# A nanobody against an 8-oxo-dGTP diphosphatase

The surface this nanobody covers runs across several β-strands and onto a neighbouring loop and the start of a helix. It belongs to an 8-oxo-dGTP diphosphatase, possibly a single domain of it, from an unclassified Candidatus Omnitrophota organism. All structures and binding effects here come from prediction, not from laboratory measurement.

Target: MKPHLDVVAGLIKQGDKILISQRKENDTFGLLWEFPGGKIEEGESLEEALKREIKEELGVEIKSKKLIHTFEDETEKLKITVYLLEGEITKGKLQALECNNFAMVSLEKLKEFELAPVDKKILHFLQCNYKATPPEEN

Starting nanobody: QVQLVQSGGGLVQAGGSLRLSCAASVRSATILRMGWYRQAPGKQRELVADITIDGSTNYADSGKGRFTISRDNAKNTVYLQMNRLKPEDTAVYYCHALVDGPGLRYAWGQGTQVTVSS

Structure prediction before any mutation:
Amino acid sequence: MKPHLDVVAGLIKQGDKILISQRKENDTFGLLWEFPGGKIEEGESLEEALKREIKEELGVEIKSKKLIHTFEDETEKLKITVYLLEGEITKGKLQALECNNFAMVSLEKLKEFELAPVDKKILHFLQCNYKATPPEEN
Amino acid sequence: QVQLVQSGGGLVQAGGSLRLSCAASVRSATILRMGWYRQAPGKQRELVADITIDGSTNYADSGKGRFTISRDNAKNTVYLQMNRLKPEDTAVYYCHALVDGPGLRYAWGQGTQVTVSS
């Protein structure tokens, strides 16, 4: 049976720009680009996990907002669910602390970046829903 | 604290059907993913099916095409419809949930026995 990994990722915006980060060369999918995030640790909320990952990787504080959508992916060894949260930077200057690089880019320019597999699904979702609808009412 | 209350299960002849239910008792929390695992005697616990908050489903090969998972988000309840049951489906079925708030938690139901006689 494959392990099932739960991961948070951030759609972190500043104006019309979206934050992406580049994985380190020695990581799985090294040097590919992603919406920043990581594994959710037991006991953390989605918001807490995203705040921790962004601080660790990029050195900034964020305000996390709503869950936007979930994405599934599967490899030969692992099943992955990604929880995409909306967020915005509230404090600090971006630094590549635990990633190879970062960029703030428009949605239109994201297609020019070589994204990791699940992040391609996220991009497709965003392109279909670019004028993001306000959070759905309960 | 999250509590998962399972219902359904029991004894059925091969070729028959059963519907399992699992209701989550939560306050001010969001259930991100719910589903079912099973454990036959002498075997490791294995995923049967799960479903995310936005409706995405995942099925293990063993039940694919025979089992259908569905979710009623208003009631925090998940259902597993099991059709064309085989003796190999005999196991204890455990409801499982990933819950957000306060803090992310994994929860398990008490288990329900499903027995499929030949």
């Amino acid at each position: 049976m494959k392990p099932h990994l739960d991961v948070v990722a951030g759609l972190i915006k500043q104006g019309d720009k979206i934050l992406i980060s580049q994985r380190k060369e020695n990581d799985t999918f090294g040097l590919l680009w992603e919406f920043p995030g990581g594994k959710i640790e037991e006991g953390e909320s989605l918001e807490e996990a995203l705040k921790r990952e962004i601080k660790e990787e990029l050195g900034v504080e964020i305000k996390s907002k709503k869950l936007i959508h979930t994405f599934e992916d599967e490899t030969e060894k692992l099943k992955i669910t990604v929880y995409l949260l909306e967020g915005e930077i509230t404090k600090g200057k971006l630094q590549a602390l635990e990633c190879n690089n970062f960029a703030m880019v428009s949605l239109e320019k994201l297609k020019e970046f070589e994204l990791a597999p699940v992040d391609k699904k996220i991009l497709h979702f965003l392109q279909c829903n670019y004028k993001a609808t306000p959070p759905e009412e309960n | 604290q999250v509590q998962l209350v399972q219902s359904g299960g029991g004894l059925v002849q091969a070729g028959g059907s059963l519907r399992l239910s699992c209701a989550a008792s939560v306050r001010s929390a969001t259930i991100l993913r719910m589903g079912w695992y099973r454990q036959a005697p002498g075997k490791q616990r294995e995923l049967v099916a799960d479903i995310t908050i936005d409706g995405s489903t995942n099925y293990a090969d063993s039940g694919k095409g025979r089992f259908t998972i569905s979710r009623d988000n208003a009631k925090n309840t998940v259902y597993l419809q099991m059709n064309r049951l085989k003796p190999e489906d005999t196991a204890v079925y455990y409801c499982h949930a990933l819950v957000d708030g306060p803090g992310l938690r994994y929860a398990w139901g008490q288990g329900t026995q499903v027995t499929v006689s030949s």

Residues are numbered sequentially along each chain, not by an antibody scheme. Every change is in the nanobody and is made to the reference, the best design so far.

## CDR2 and CDR3 against strand and helix

Problem 1. This trial makes S56N in CDR2, with D100N and G103M in CDR3. Is the variant predicted to bind more strongly or more weakly than the starting nanobody?

Solution. Far more strongly, and it becomes the reference. The starting design has no reliable placement on the target, but this one docks. N56 hydrogen-bonds to the side chain and backbone of target T70 and rests against target E72. N100 hydrogen-bonds to target E47 and the backbone of target L46, while M103 lies against target G43. Removing a negative charge near E47 may help, but no single change can take the credit.

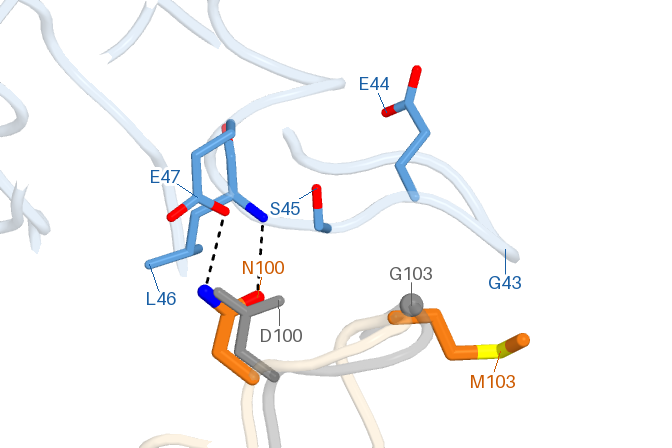
D100N and G103M beside target G43 to E47, with old side chains gray, new ones orange and target residues blue. These views use one predicted model apiece and draw its polar contacts as dashes; the discussion ignores those that don't recur across predictions.

Problem 2. Does N100R, in CDR3, lose predicted affinity?

Solution. Yes, a great deal. N100 nestles against target L46 and bonds to its backbone and to target E47, whereas the arginine variant has no dependable pose. Opposite charge is evidently not enough, and the site probably needs asparagine's compact amide.

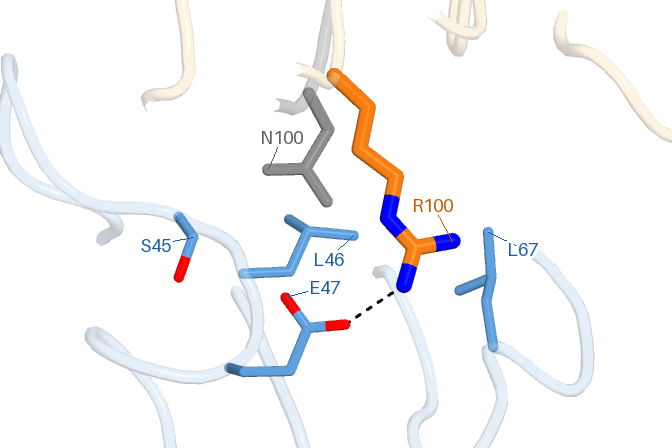
N100R with target S45, L46, E47 and L67.

Problem 3. Claim: the CDR2 variant D54G and the reference are predicted to bind about equally. True or false?

Solution. False; the variant is predicted to bind far worse. D54 sits against target H69 and T70 and hydrogen-bonds to both. Glycine has no side chain to offer them, which likely explains why the docking becomes uncertain.

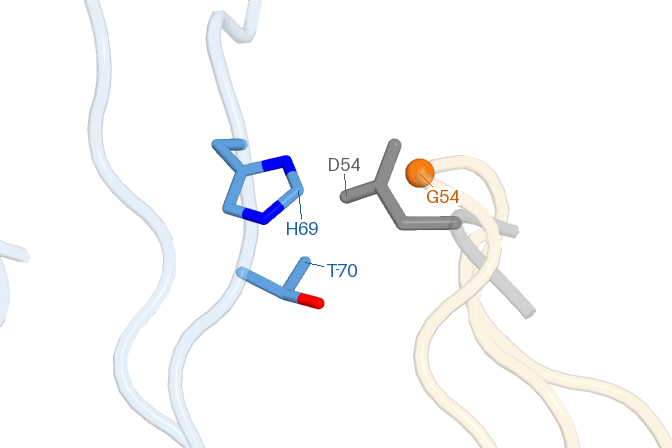
D54G with target H69 and T70.

## Contacts across the sheet and its flanking loop

Problem 4. With R33S in CDR1 and L98G in CDR3, is predicted binding stronger or weaker?

Solution. Much weaker, with no trustworthy pose. In the reference, R33 forms a salt bridge with target D6 and leans on target H4, while L98 also touches D6. The changes remove both charge and bulk from this patch, and either could be responsible.

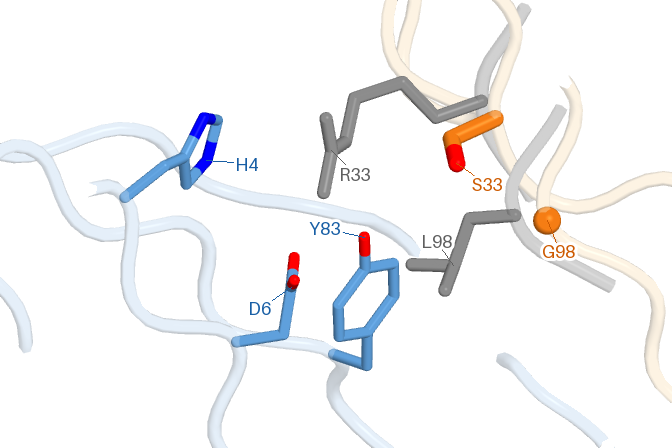
R33S and L98G, laid onto the earlier design's pose, with target H4, D6 and Y83.

Problem 5. Do D54W and N58D in CDR2, together with L104N in CDR3, cost predicted affinity?

Solution. Yes, heavily, and the binder no longer docks convincingly. Tryptophan may crowd target H69 and T70, where D54 fits. The reference's N58 hydrogen-bonds to target K79, and its L104 covers target I40 and L46, a greasy patch that should suit asparagine poorly. These effects cannot be separated.

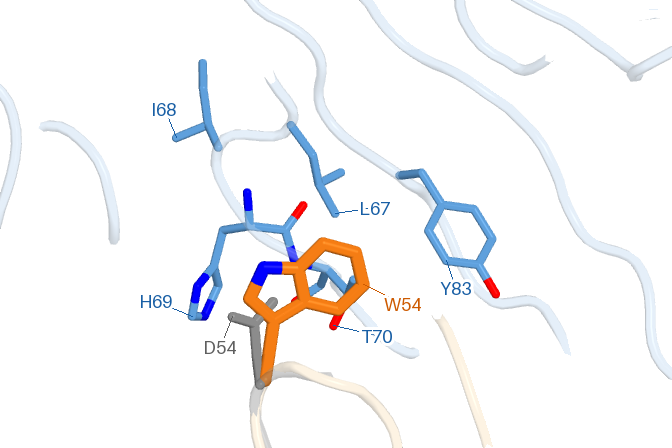
D54W, laid onto the earlier design's pose, with target L67 to T70 and Y83.

Problem 6. Claim: N58Q in CDR2 plus N100F in CDR3 leaves predicted binding about equal. True or false?

Solution. False; it is far worse, and no clear pose emerges. Glutamine lengthens the side chain that meets target K79. Phenylalanine cannot reproduce the side-chain hydrogen bonding of N100 at target L46 and E47, a plausible cause, though N58Q may contribute.

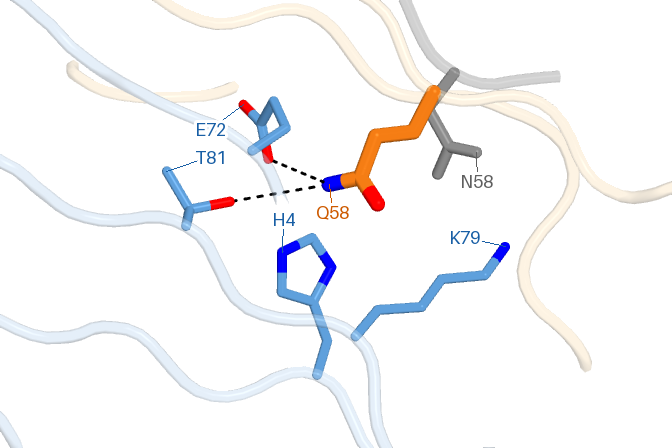
N58Q with target H4, E72, K79 and T81.

Problem 7. Do D50E and N56S in CDR2, with N100T in CDR3, make a stronger or weaker predicted binder?

Solution. A far weaker one, whose placement is unreliable. D50 only grazes target H4, but N56 bonds to target T70 and N100 to target L46 and E47. Serine and threonine are polar too, yet may be too short to stand in for the amides.

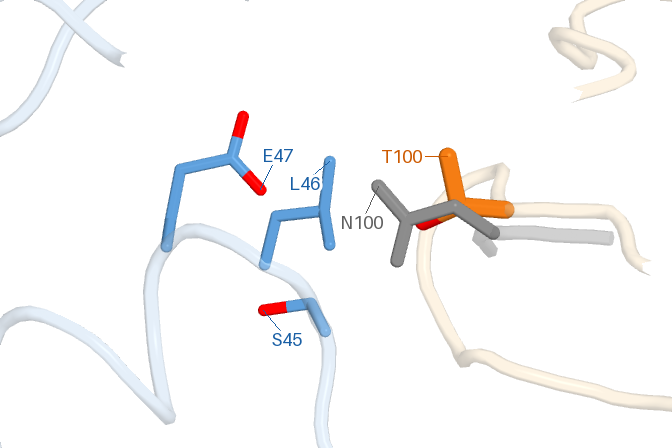
N100T with target S45, L46 and E47.

Problem 8. Does I53A, in CDR2, lose predicted affinity?

Solution. Yes, sharply, and the pose becomes uncertain. I53 merely brushes target L67 and T70, so its contacts do not explain the loss. It may help shape CDR2.

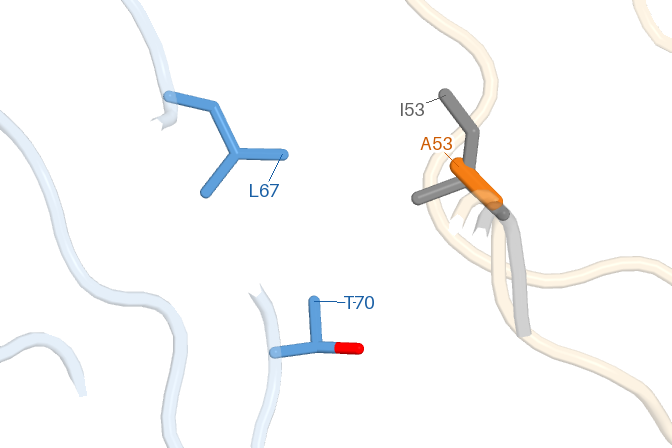
I53A with target L67 and T70.

Problem 9. Claim: a variant with L32I in CDR1 and N100A and L104P in CDR3 matches the reference in predicted binding. True or false?

Solution. False; it fares far worse and finds no convincing placement. L32 lies against target L46 and Y83, a fit that isoleucine's branching may disturb. Alanine lacks the amide of N100, and proline lacks the backbone NH that L104 may use in its hydrogen bond with target E44. Any of these could matter.

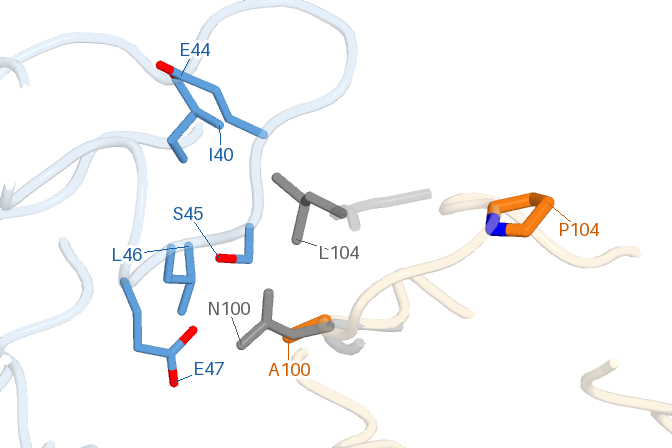
L104P and N100A, laid onto the earlier design's pose, with target I40 and E44 to E47.

## The strand at H69 and T70, and the helix tip

Problem 10. Is the variant with D54S in CDR2 and P102D in CDR3 predicted to be stronger or weaker?

Solution. Stronger, and both changes enter the reference. S54 keeps the hydrogen bonds that aspartate makes with target H69 and T70, so a negative charge seems unnecessary there. D102, like proline, only skims target S45 and E48, and now also G43. L104 loses contact with target L46. The contacts do not reveal the source of the gain.

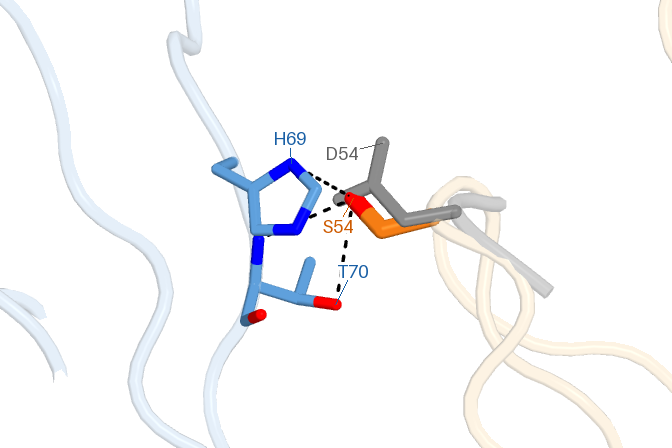
D54S with target H69 and T70.

Problem 11. Does S54G, in CDR2, lose predicted affinity?

Solution. Yes. Serine's hydrogen bonds to target H69 and T70 disappear, leaving only a faint touch. Together with D54G, this suggests that the position needs a small hydrogen-bonding side chain.

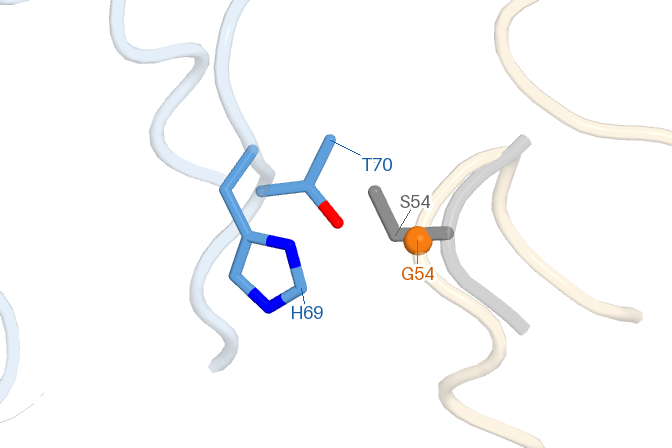
S54G with target H69 and T70.

Problem 12. Claim: N100H, in CDR3, leaves predicted binding about equal. True or false?

Solution. False; it is far worse, with no dependable pose. Histidine can hydrogen-bond, but its ring probably cannot match the fit of asparagine at target L46 and E47.

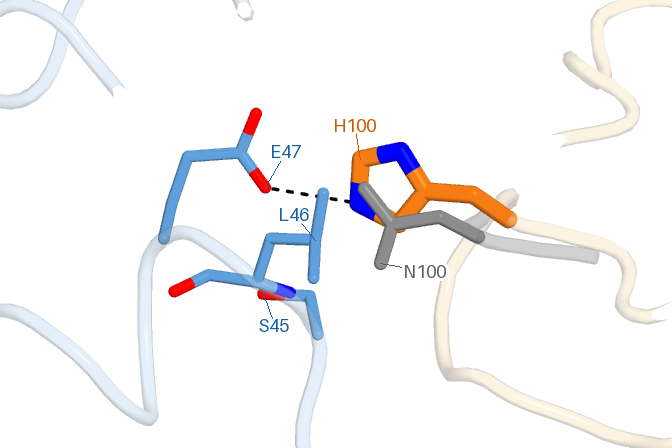
N100H with target S45, L46 and E47.

## CDR1 and the margins of the site

Problem 13. Does I31V, in CDR1, make predicted binding stronger or weaker?

Solution. Stronger, and V31 joins the reference. Neither isoleucine nor valine touches the target consistently. Elsewhere, binder R33 gains a hydrogen bond to target Y83 and binder Y37 meets target M1, so the smaller side chain may let the nanobody settle more closely.

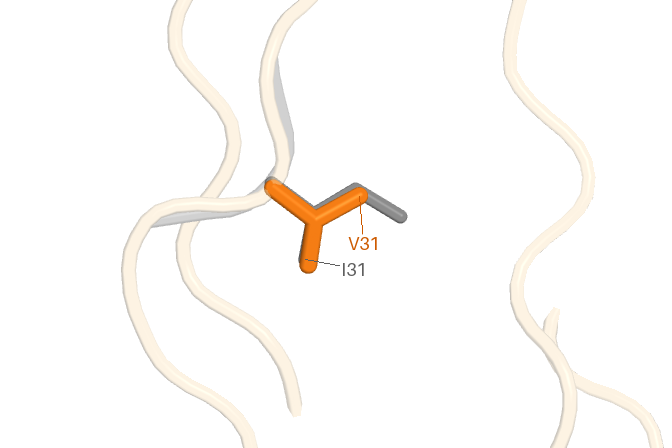
I31V, with no target residue close enough to be drawn.

Problem 14. Do L32V and R33K in CDR1, with Y106F in CDR3, lose predicted affinity?

Solution. Yes, by a wide margin, and the binder adopts a different pose. V32 gives up leucine's contact with target L46 and Y83 and just grazes L67. K33 still bonds to target Y83 but loses H4 and the salt bridge with D6. F106 trades a hydrogen bond to target D6 for contact with D6, I40, L46 and Y83. Similar side chains, swapped together, can thus rearrange an interface.

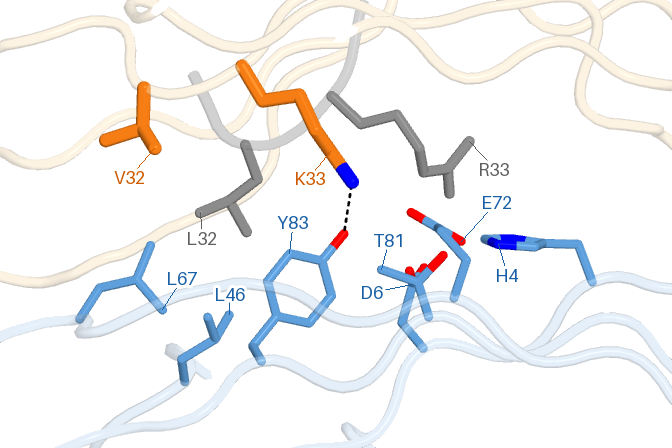
R33K and L32V with target H4, D6, L46, L67, E72, T81 and Y83.

Problem 15. Claim: the CDR3 variant Y106H and the reference are predicted to bind about equally. True or false?

Solution. False; the variant is predicted to bind better and becomes the reference. Y106 hydrogen-bonds to target D6, whereas H106 makes no lasting target contact. That bond appears dispensable, but the contacts leave the gain unexplained.

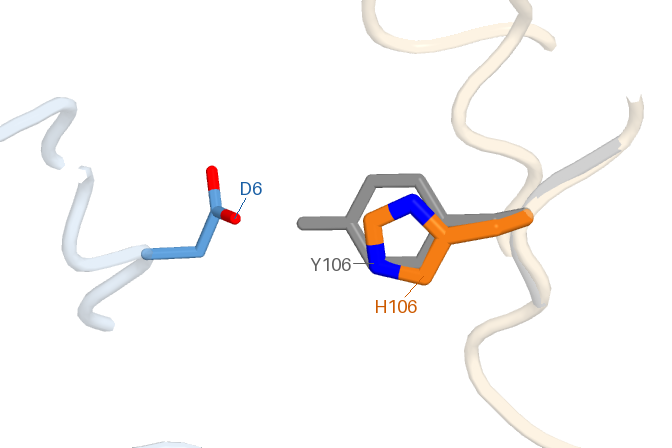
Y106H with target D6.

Problem 16. With D50E and N56S in CDR2 and L104N in CDR3, is predicted binding stronger or weaker?

Solution. Far weaker, and the pose shifts. D50 sits near the like-charged target E72, while E50 hydrogen-bonds to target H4. S56 still touches E72 but loses the bond to target T70, and N104 lets go of target I40 and E44. Binder T52 slides from T70 to E72, binder I53 settles against T70, and binder S54 loses its bond to H69. The new contacts apparently do not repay the lost ones.

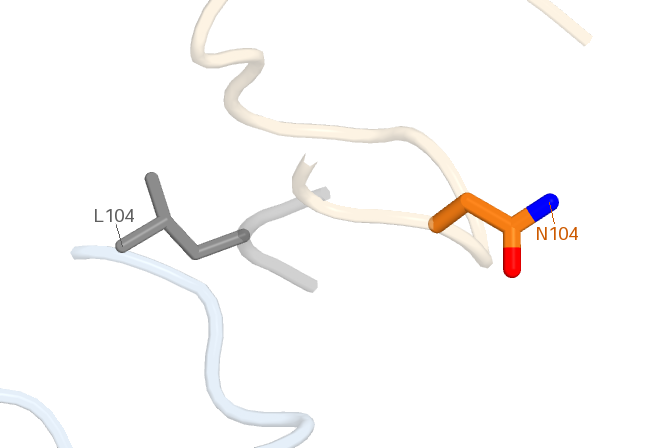
L104N, with the old binder laid onto the new pose and no target residue close enough to be drawn.

Problem 17. Does T30L, in CDR1, lose predicted affinity?

Solution. No, it is about preserved, and the reference keeps T30. Threonine has no consistent target contact, while leucine reaches target L67. This added hydrophobic contact brings no clear benefit.

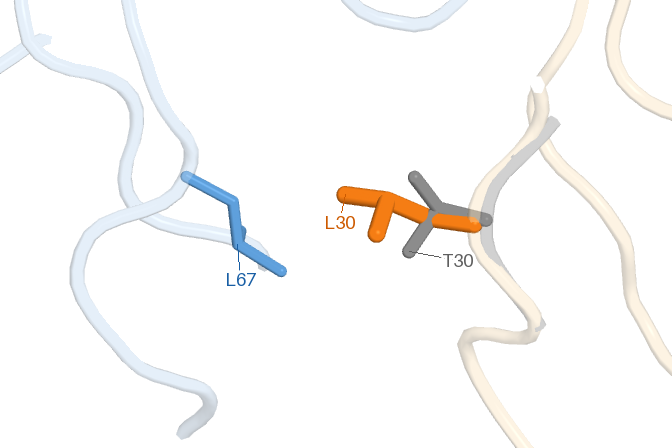
T30L with target L67.

## What this target wants

The best design comes from trial 15 and carries I31V, D54S, S56N, D100N, P102D, G103M and Y106H. Its interface is modelled with confidence, and it is predicted to bind far better than the start.

Final nanobody: QVQLVQSGGGLVQAGGSLRLSCAASVRSATVLRMGWYRQAPGKQRELVADITISGNTNYADSGKGRFTISRDNAKNTVYLQMNRLKPEDTAVYYCHALVNGDMLRHAWGQGTQVTVSS

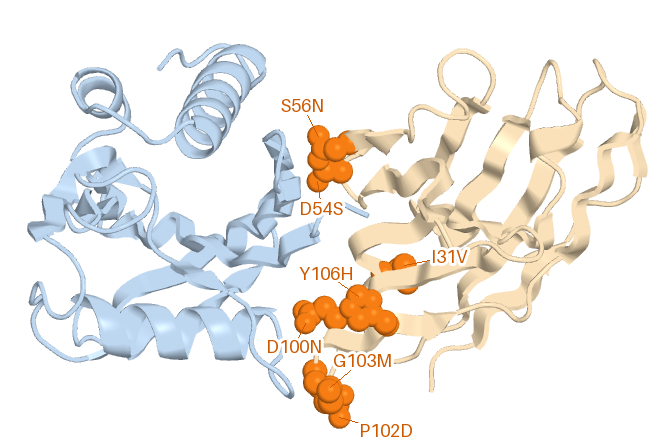
The final complex, with the target pale blue, the binder pale orange and side chains that differ from the start as orange spheres.

The predictions favor small polar side chains along target H69, T70 and E72, supplied by binder T52, S54 and N56. At target L46 and E47 they favor binder N100, as every replacement tried, alone or in combination, loses the pose.

They also favor keeping binder R33 at target D6 and Y83, the leucines L32 at target L46 and Y83 and L104 at target I40, and N58 beside target K79. Evidence for these, and for M103 at target G43, comes only from combined changes. Away from the main contacts, valine at binder position 31 and histidine at 106 each improve predicted binding.

The predictions argue against glycine at binder position 54, alanine at 53 and large side chains at 100, and against assuming that an extra contact makes a better design.